Interviewer: What surface of the target does the binder cover?

Designer: A mostly helical face of a Campylobacter beta-lactamase, where hydrophobic side chains lie among charged and polar ones. The binder is a nanobody. All structures and outcomes here are predicted rather than measured, and real binding may differ.

Interviewer: The target's sequence is: MKKTLLLFVVALCAFGGDFEDGLEAYTKADFKTAFDKFSIACEANNGDACTKLGSMYYFSRGVKADKQKAFELFTKACDANSKDGCSSLGGMYKKGESVSADAQKAQELFEKACELKEGYSCSVAGSYYLEKQTPEGFKKAKEFFDKSCSLGDKMGCQFAGDLRRSKRL

The starting nanobody is: QVQLVESGGGMVQPGGSLRLSCAASGFTLSYLYLSWVRRAPGKGPEWVSTINVLLGTTNYADSVKGRFTISRDNAKNTLYLQMNSLKPEDTALYYCAAFSFSDFEWHWGQGTQVTVSS

Computed backbone of the complex, before any changes:
Amino acid sequence: MKKTLLLFVVALCAFGGDFEDGLEAYTKADFKTAFDKFSIACEANNGDACTKLGSMYYFSRGVKADKQKAFELFTKACDANSKDGCSSLGGMYKKGESVSADAQKAQELFEKACELKEGYSCSVAGSYYLEKQTPEGFKKAKEFFDKSCSLGDKMGCQFAGDLRRSKRL
Amino acid sequence: QVQLVESGGGMVQPGGSLRLSCAASGFTLSYLYLSWVRRAPGKGPEWVSTINVLLGTTNYADSVKGRFTISRDNAKNTLYLQMNSLKPEDTALYYCAAFSFSDFEWHWGQGTQVTVSS
């Protein structure tokens, strides 16, 4: 009884359990349960749960929209190496949402998301180097677009193809 | 907030030419791609042509290749579509679309009508 209760409590505090329960509830549009489960998992430093919770505040899913809270949660998510958290935070810096717009900070966050294998963010990162229109920038952009493509982002494949056809490498 | 305004549509006989224009209105945007998309009566959207603004590379749908030319004027921030050897099948509402580097999203205009008929 006491050993079973202790094991059950430890299992209930497992980070993967609450996050998966939150995802299941979210898929069923049970946003109250999803919010509660993602909150528990995020407090336990599950970065992906922090990302989902931040998105619920950002898009008003089961809670009143609050972009300042979303910004704080995406920051925590990225600090916990959530690739989607870093990408979302990068987007907020790019647009100046709840923070002054900062293109350099946005670029750093998209590059981190890319390192964490977020394919879209690799395309965004590559476009920063492409926009410099220098030989070194084109080489760096190719590296990012190739990685984006390999991660399944069709936009990255298109950018790499365009760059190759331009003969700027 | 982004507004794209197409112009230059109209009626033309088969074999004729038209030049479409698309201008950004209200503010300056950094574009990565500029595209033309058309919607014929009773049909879904059909991609026509795209230009990569930074690299100058262009791409065309097979149905228009050799007849249509996409270009832009950097100084005026204006996209063009030169349409030659027009066919009745080119009759459509033509939309300008821009992929913005600023938000990494597509922005659309309201379209300009092209009618090719005898």

Numbering runs sequentially along each chain, with no antibody scheme. The first step changes the binder's leucine 55 to histidine. What happens?

Designer: Leu55, in CDR2, rests against the target's Leu130, Asp162, Leu163 and Ser166, and its backbone hydrogen-bonds to Arg168. The substitution is expected to reduce affinity. The variant has no reliable placement, but a polar ring probably suits this partly hydrophobic site poorly. Leucine stays.

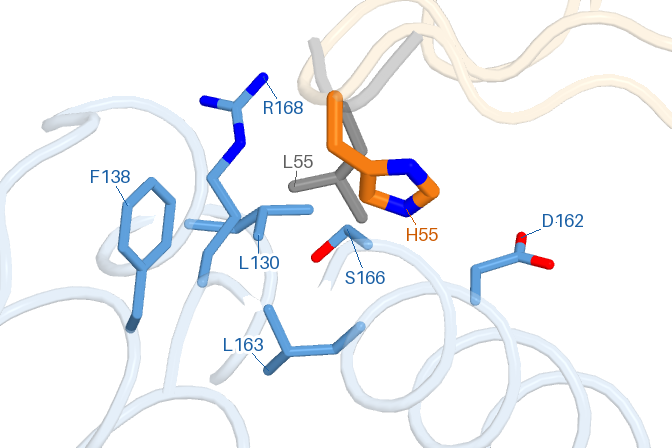
Leucine 55 to histidine overlaid on the earlier pose, with the old side chain gray, the new one orange, and target residues including Leu130 and Leu163 blue. Throughout, dashed lines are the polar contacts of just the one model drawn; a bond that most other predictions lack is treated as absent in the text.

Interviewer: What about serine 30 to arginine?

Designer: Ser30, in CDR1, has no steady contact with the target. The modelled interaction is essentially unchanged. Arg30 forms a salt bridge with the target's Glu131, and the binder's Asn59 gains a hydrogen bond, but its Phe104 loses contact with target Ser123 and Phe159. These effects may cancel, and serine is kept.

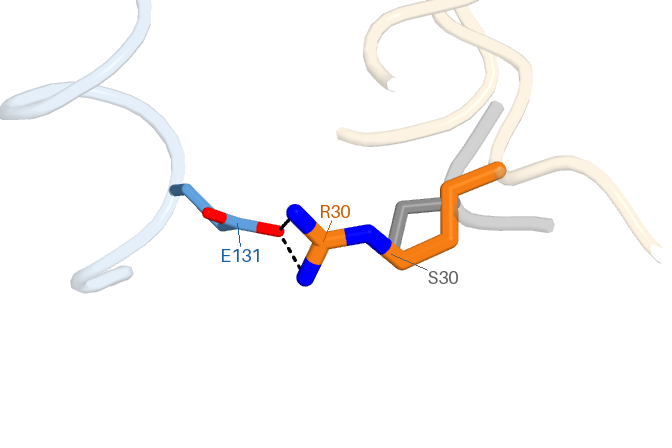
Serine 30 to arginine, with the target's Glu131.

Interviewer: And threonine 57 to leucine together with phenylalanine 104 to asparagine?

Designer: Thr57, in CDR2, touches the target's Arg165 and Ser166, while Phe104, in CDR3, lies against its Tyr120, Ser123, Val124 and Phe159. The pair underperforms in silico and is dropped. No dependable complex emerges. Losing the aromatic ring is a plausible cause, though the two effects cannot be separated.

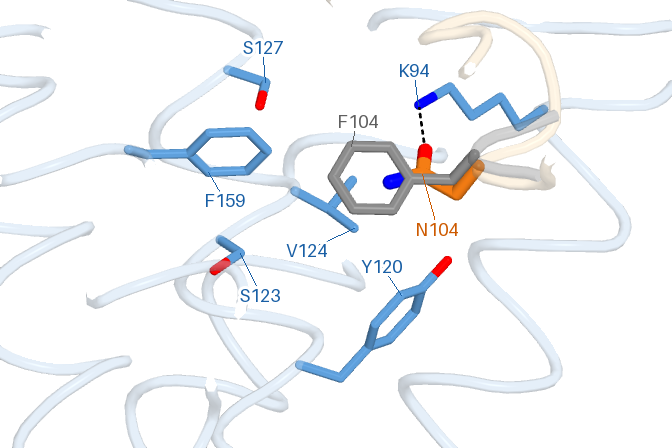
Phenylalanine 104 to asparagine, with target residues including Tyr120, Val124 and Phe159.

Interviewer: How does asparagine 52 to phenylalanine fare?

Designer: Asn52, in CDR2, hydrogen-bonds to the target's Asp162. The modelled interaction gets stronger, making this the best design so far. Phe52 lies against the target's Leu130, Phe159 and Asp162. The binder's Asn59 now hydrogen-bonds to that aspartate, and its Leu54 adds packing against target Gln133. Covering hydrophobic surface seems to be worth more than the original hydrogen bond.

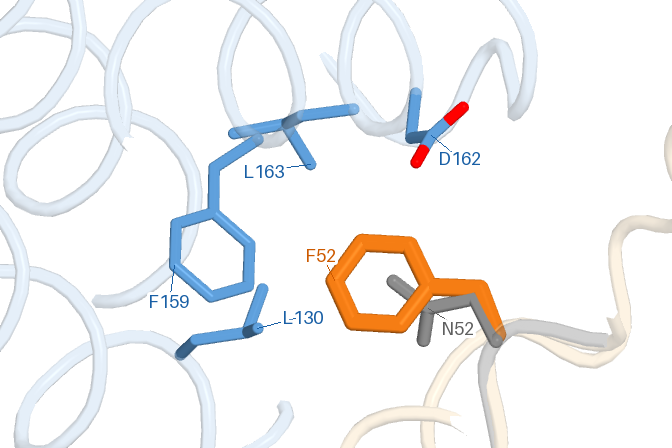
Asparagine 52 to phenylalanine, among the target's Leu130, Phe159, Asp162 and Leu163.

Interviewer: What does serine 100 to proline do?

Designer: Ser100 sits in CDR3 without a lasting target contact. The substitution is computed to be favorable, so Pro100 joins Phe52 in the best design so far. Proline makes no steady contact either, and the binder's Asn59 loses its hydrogen bond, so contacts do not explain the gain. Proline restricts the backbone and may hold the loop in a useful shape.

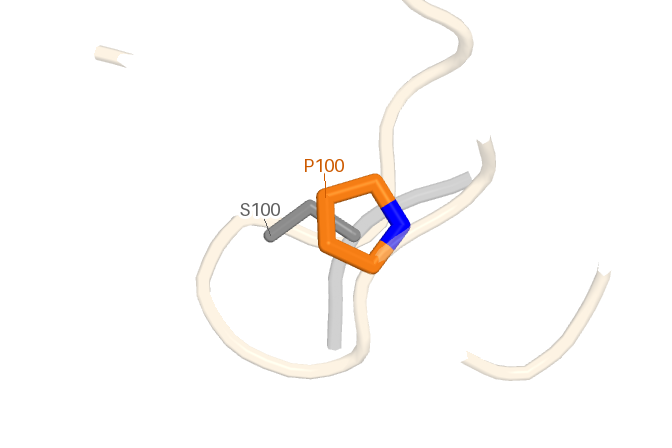
Serine 100 to proline, with no target residue near enough to be drawn.

Interviewer: Next door, what about phenylalanine 101 to threonine?

Designer: Phe101, in CDR3, lies across the target's Ser127, Tyr128 and Glu131, with a backbone hydrogen bond to the target's Lys94. The substitution is expected to reduce affinity greatly. Of those partners, Thr101 keeps only Glu131. A short side chain apparently cannot span this stretch of helix, and phenylalanine remains.

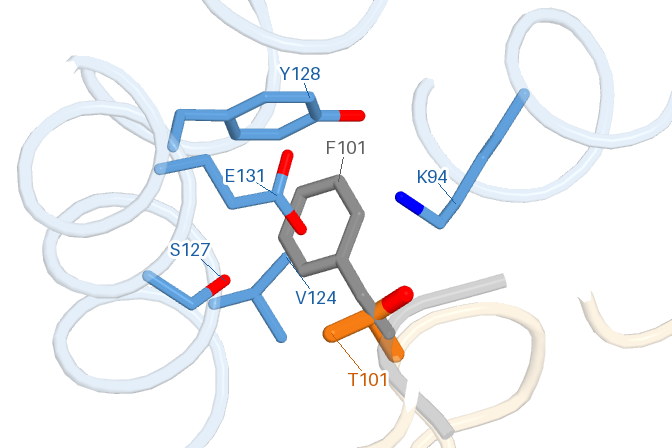
Phenylalanine 101 to threonine, with target residues including Lys94, Ser127, Tyr128 and Glu131.

Interviewer: And leucine 54 to glutamate?

Designer: Leu54, in CDR2, touches the target's Leu130, Glu131 and Gln133, and its backbone hydrogen-bonds to that glutamine. The modelled interaction gets much weaker. Glu54 only grazes the target's Gln133 and Arg168, and the binder's Leu55 loses contact with target Phe138. New hydrogen bonds from the binder's Asn59 do not compensate. Repulsion from the target's Glu131 probably adds to the cost of lost packing, and the substitution is discarded.

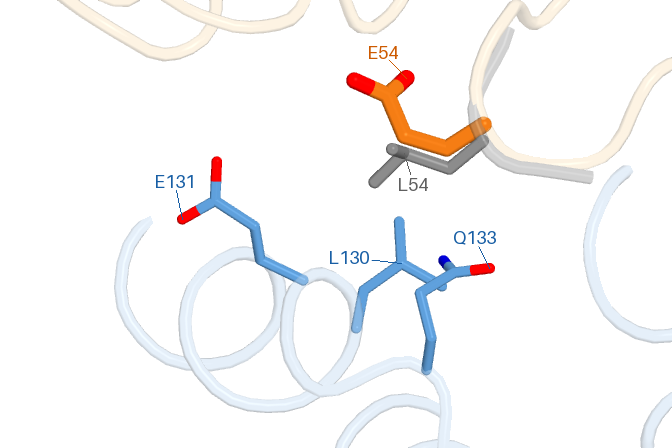
Leucine 54 to glutamate, beside the target's Leu130, Glu131 and Gln133.

Interviewer: The next step pairs leucine 55 to aspartate with phenylalanine 101 to methionine. What follows?

Designer: In the best design so far, Leu55 meets the target's Leu130, Phe138, Ser166 and Arg168, and Phe101 covers its Ser127, Tyr128 and Glu131. The pair is computed to be strongly unfavorable, and neither is kept. The binder shifts, with Asp55 forming a salt bridge to target Arg165 and Met101 touching target Leu130 and Glu131. The binder's Tyr33 also loses the target's Met155 and Gln158. A new salt bridge seems unable to repay the disrupted packing, though neither substitution can be blamed alone.

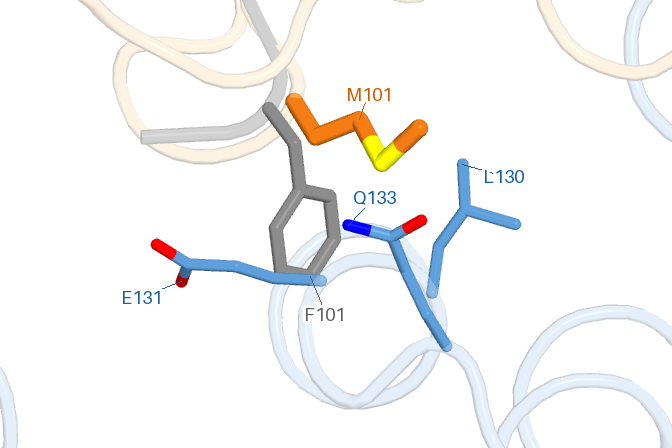
Phenylalanine 101 to methionine, with the old binder overlaid on the new pose near the target's Leu130, Glu131 and Gln133.

Interviewer: What about phenylalanine 101 to tryptophan plus phenylalanine 104 to histidine?

Designer: Both rings lie along the target helix around Ser127, with Phe104 also reaching the target's Phe159. This variant underperforms badly in silico and is set aside. Its placement is uncertain, so new contacts offer no explanation. Both replacements are aromatic, which suggests that size or polarity also matters at one or both positions.

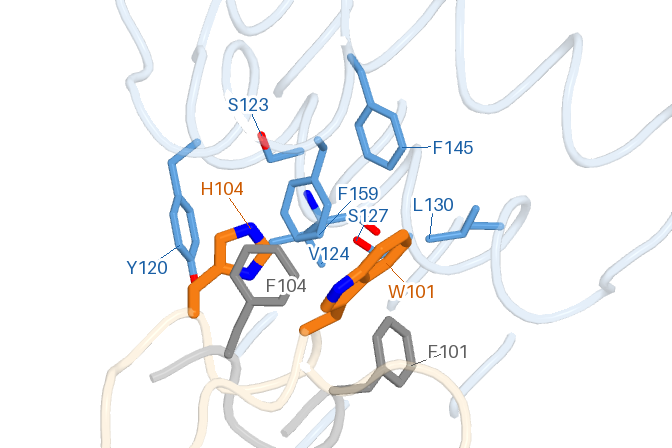
Phenylalanine 101 to tryptophan and phenylalanine 104 to histidine, overlaid on the earlier pose with target residues including Tyr120, Ser127 and Phe159.

Interviewer: How about phenylalanine 99 to valine?

Designer: Phe99, in CDR3, leans on the target's Met155. The substitution is expected to reduce affinity sharply, so Phe99 stays. The prediction settles on no clear binding arrangement. Methionine often packs well against aromatic rings, and valine may be too short to reach it or to support the loop.

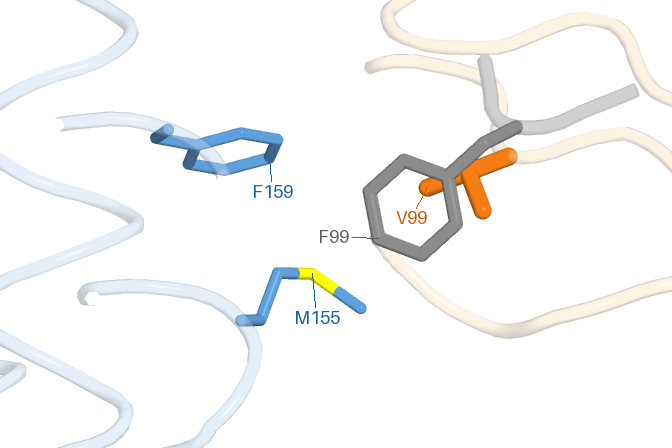
Phenylalanine 99 to valine, with the target's Met155 and Phe159.

Interviewer: And tyrosine 33 to isoleucine?

Designer: Tyr33, in CDR1, contacts the target's Met155, Gln158, Phe159 and Asp162, hydrogen-bonding to the aspartate. The change is computed to be highly unfavorable and is not kept. The binder cannot be positioned reliably. Isoleucine is hydrophobic, but it lacks both the broad ring and the hydroxyl that probably suit tyrosine to this mixed surface.

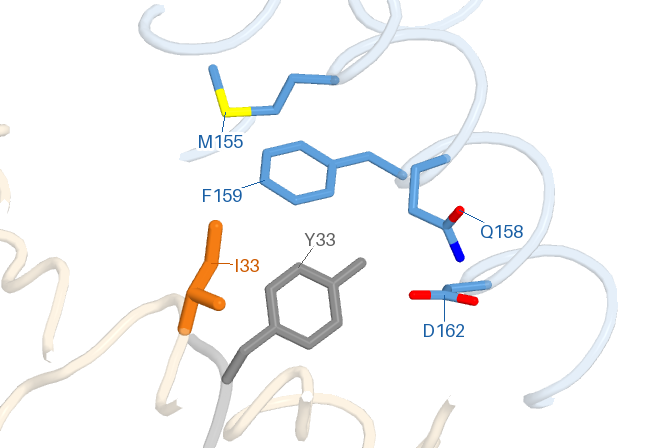
Tyrosine 33 to isoleucine, facing the target's Met155, Gln158, Phe159 and Asp162.

Interviewer: What does phenylalanine 104 to tryptophan give?

Designer: Phe104 sits among the target's Tyr120, Ser123, Val124, Ser127 and Phe159. The modelled interaction gets weaker, and phenylalanine is retained. Trp104 touches the same residues, so the contacts alone do not account for the difference. The larger ring may fit the space less comfortably.

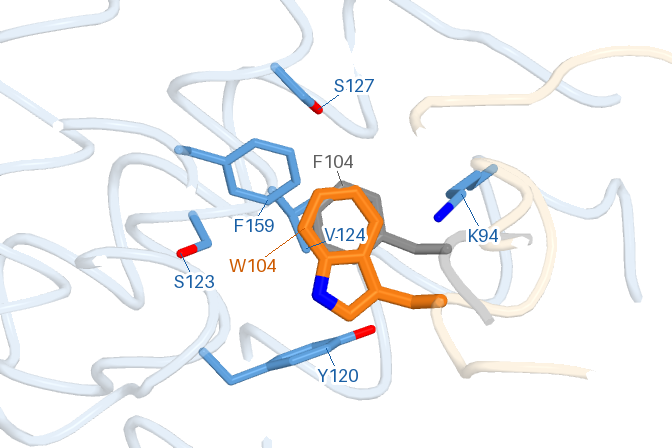
Phenylalanine 104 to tryptophan, with target residues including Tyr120, Val124, Ser127 and Phe159.

Interviewer: And phenylalanine 104 to isoleucine?

Designer: This replaces the same ring, lodged between the target's Tyr120, Val124 and Phe159. The variant underperforms by a wide margin in silico and is dropped. It yields no trustworthy pose. Hydrophobicity alone appears insufficient here, and the site may prefer a flat ring of phenylalanine's size.

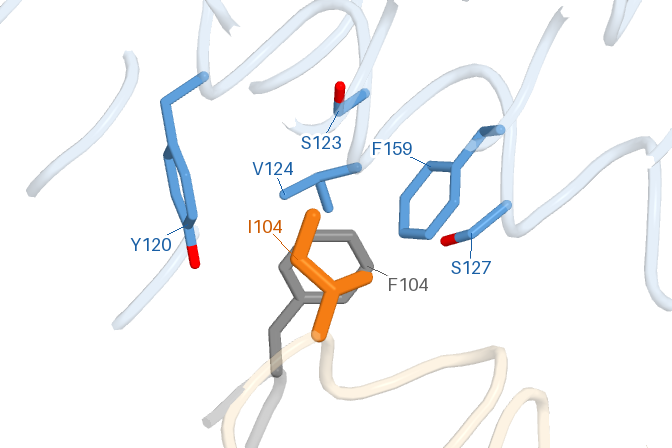
Phenylalanine 104 to isoleucine, among the target's Tyr120, Ser123, Val124, Ser127 and Phe159.

Interviewer: Back in CDR2, what about leucine 55 to serine?

Designer: Leu55 nestles against the target's Leu130, Phe138, Ser166 and Arg168. The substitution is expected to reduce affinity substantially. Ser55 keeps only Ser166 of those partners, the binder shifts, and its Tyr33 and Phe52 lose some of their packing. Together with the histidine and aspartate variants, this suggests that leucine is a hydrophobic anchor that helps position the rest of the interface. It stays.

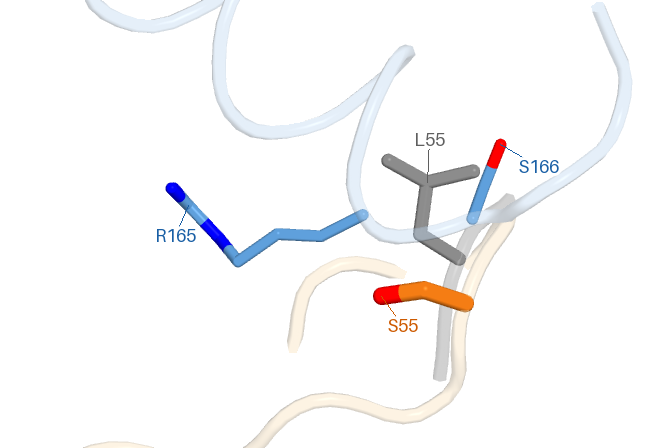
Leucine 55 to serine, with the old binder overlaid on the new pose beside the target's Arg165 and Ser166.

Interviewer: How does tyrosine 33 to lysine fare?

Designer: Tyr33 lies along the target helix from Met155 to Asp162 and hydrogen-bonds to the latter. The modelled interaction gets far weaker, so tyrosine remains. No convincing complex is predicted. Lysine could in principle pair with the aspartate, but a flexible charged chain probably cannot replace the ring's packing.

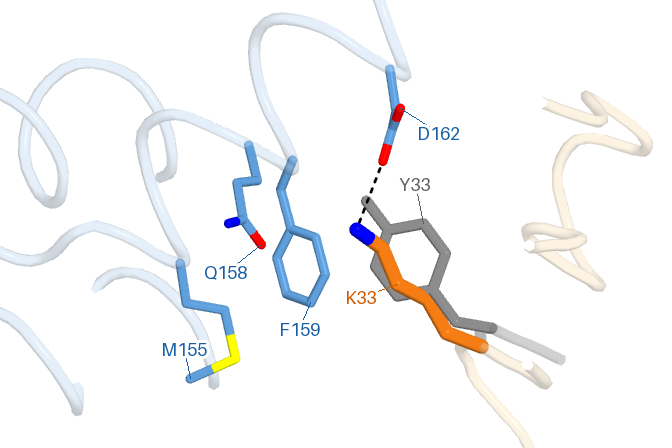
Tyrosine 33 to lysine, with the target's Met155, Gln158, Phe159 and Asp162.

Interviewer: And phenylalanine 99 to histidine?

Designer: Phe99's partner on the target is Met155. The substitution is computed to be very unfavorable and is discarded. The binding geometry is left unresolved. Taken with valine, the smaller, more polar histidine suggests that this position needs both bulk and hydrophobicity, however modest its contact looks.

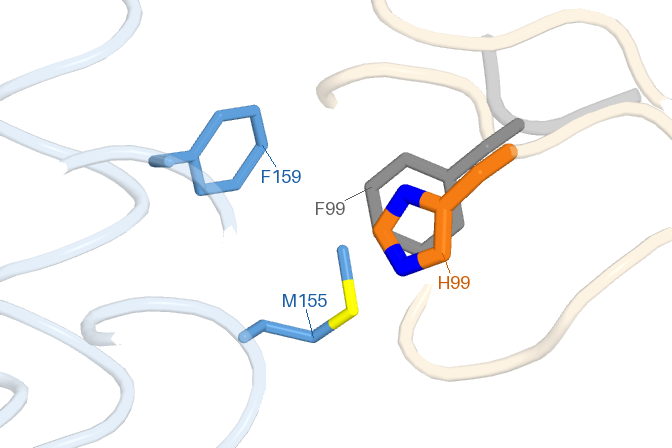
Phenylalanine 99 to histidine, overlaid on the earlier pose with the target's Met155 and Phe159.

Interviewer: What about leucine 54 to histidine with phenylalanine 104 to isoleucine?

Designer: Leu54 contacts the target's Leu130, Glu131 and Gln133, and Phe104 occupies the patch around its Val124 and Phe159. The pair underperforms severely in silico and is not carried forward. It has no reliable placement. Ile104 alone already brings a large predicted loss, so this step says little about His54.

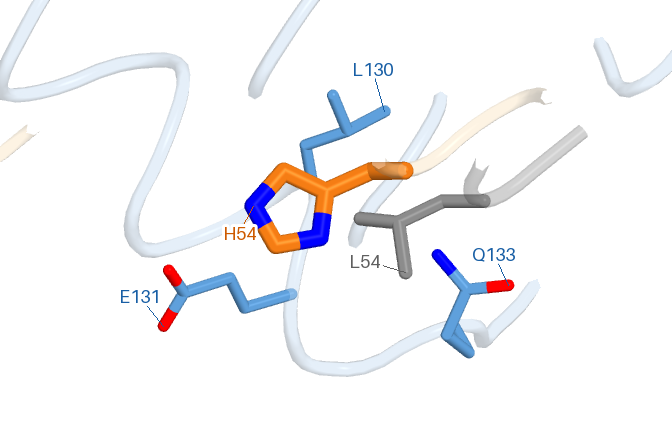
Leucine 54 to histidine, near the target's Leu130, Glu131 and Gln133.

Interviewer: And phenylalanine 52 to leucine with leucine 54 to arginine?

Designer: Phe52 covers the target's Leu130, Phe159 and Asp162, while Leu54 meets its Leu130, Glu131 and Gln133. The pair is expected to enhance affinity and becomes the best design so far. Leu52 still touches target Phe159 and Asp162, and Arg54 lies along target Glu131 and Gln133, forming a salt bridge with the glutamate. Elsewhere in the binder, Leu32 gains packing and Tyr33 a hydrogen bond, while Leu55 loses its backbone hydrogen bond and Thr57 some packing. Charge complementarity would fit the opposite result for Glu54, but neither substitution is tested alone, so the credit belongs to the pair.

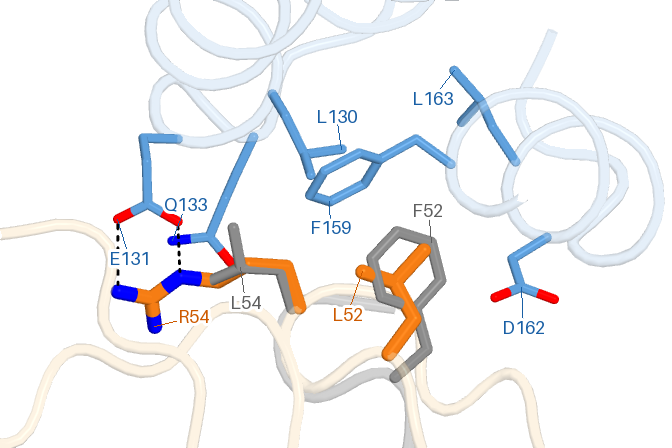
Phenylalanine 52 to leucine and leucine 54 to arginine, with target residues including Glu131, Gln133, Phe159 and Asp162.

Interviewer: Which design is best overall?

Designer: The one that differs from the start by Leu52, Arg54 and Pro100. It far outperforms the start in silico, and its interface is predicted with confidence. Its sequence is: QVQLVESGGGMVQPGGSLRLSCAASGFTLSYLYLSWVRRAPGKGPEWVSTILVRLGTTNYADSVKGRFTISRDNAKNTLYLQMNSLKPEDTALYYCAAFPFSDFEWHWGQGTQVTVSS

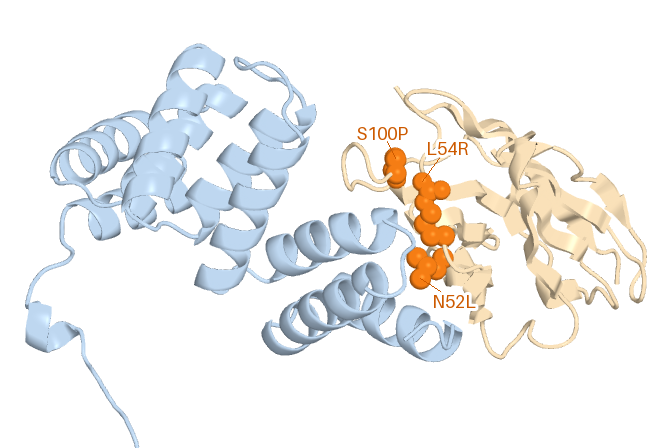
The whole final complex, with the target pale blue, the binder pale orange and the side chains that differ from the start as orange spheres.

Interviewer: So what does this target want from a binder?

Designer: The predictions favor a set of aromatic side chains laid against its helices. The binder's Tyr33 combines packing with hydrogen bonds to the target's Asp162 and the backbone of its Gln158. Phe99 meets target Met155, Phe101 spans target Ser127, Tyr128 and Glu131, and Phe104 fits among target Tyr120, Val124 and Phe159.

Around those rings, they favor leucine at binder position 55, against the target's Leu130, Phe138 and Leu163, and a hydrophobic residue at 52. Arginine at 54, facing the target's Glu131, is favored at least alongside Leu52. Proline is preferred at 100, perhaps for loop shape.

They argue against a negative charge at 54, polar residues at 55, and replacing any of those rings with a smaller or more polar side chain. Extra bulk at 104 is also disfavored. In these models, a new salt bridge accompanies a gain only when the aromatic packing is preserved.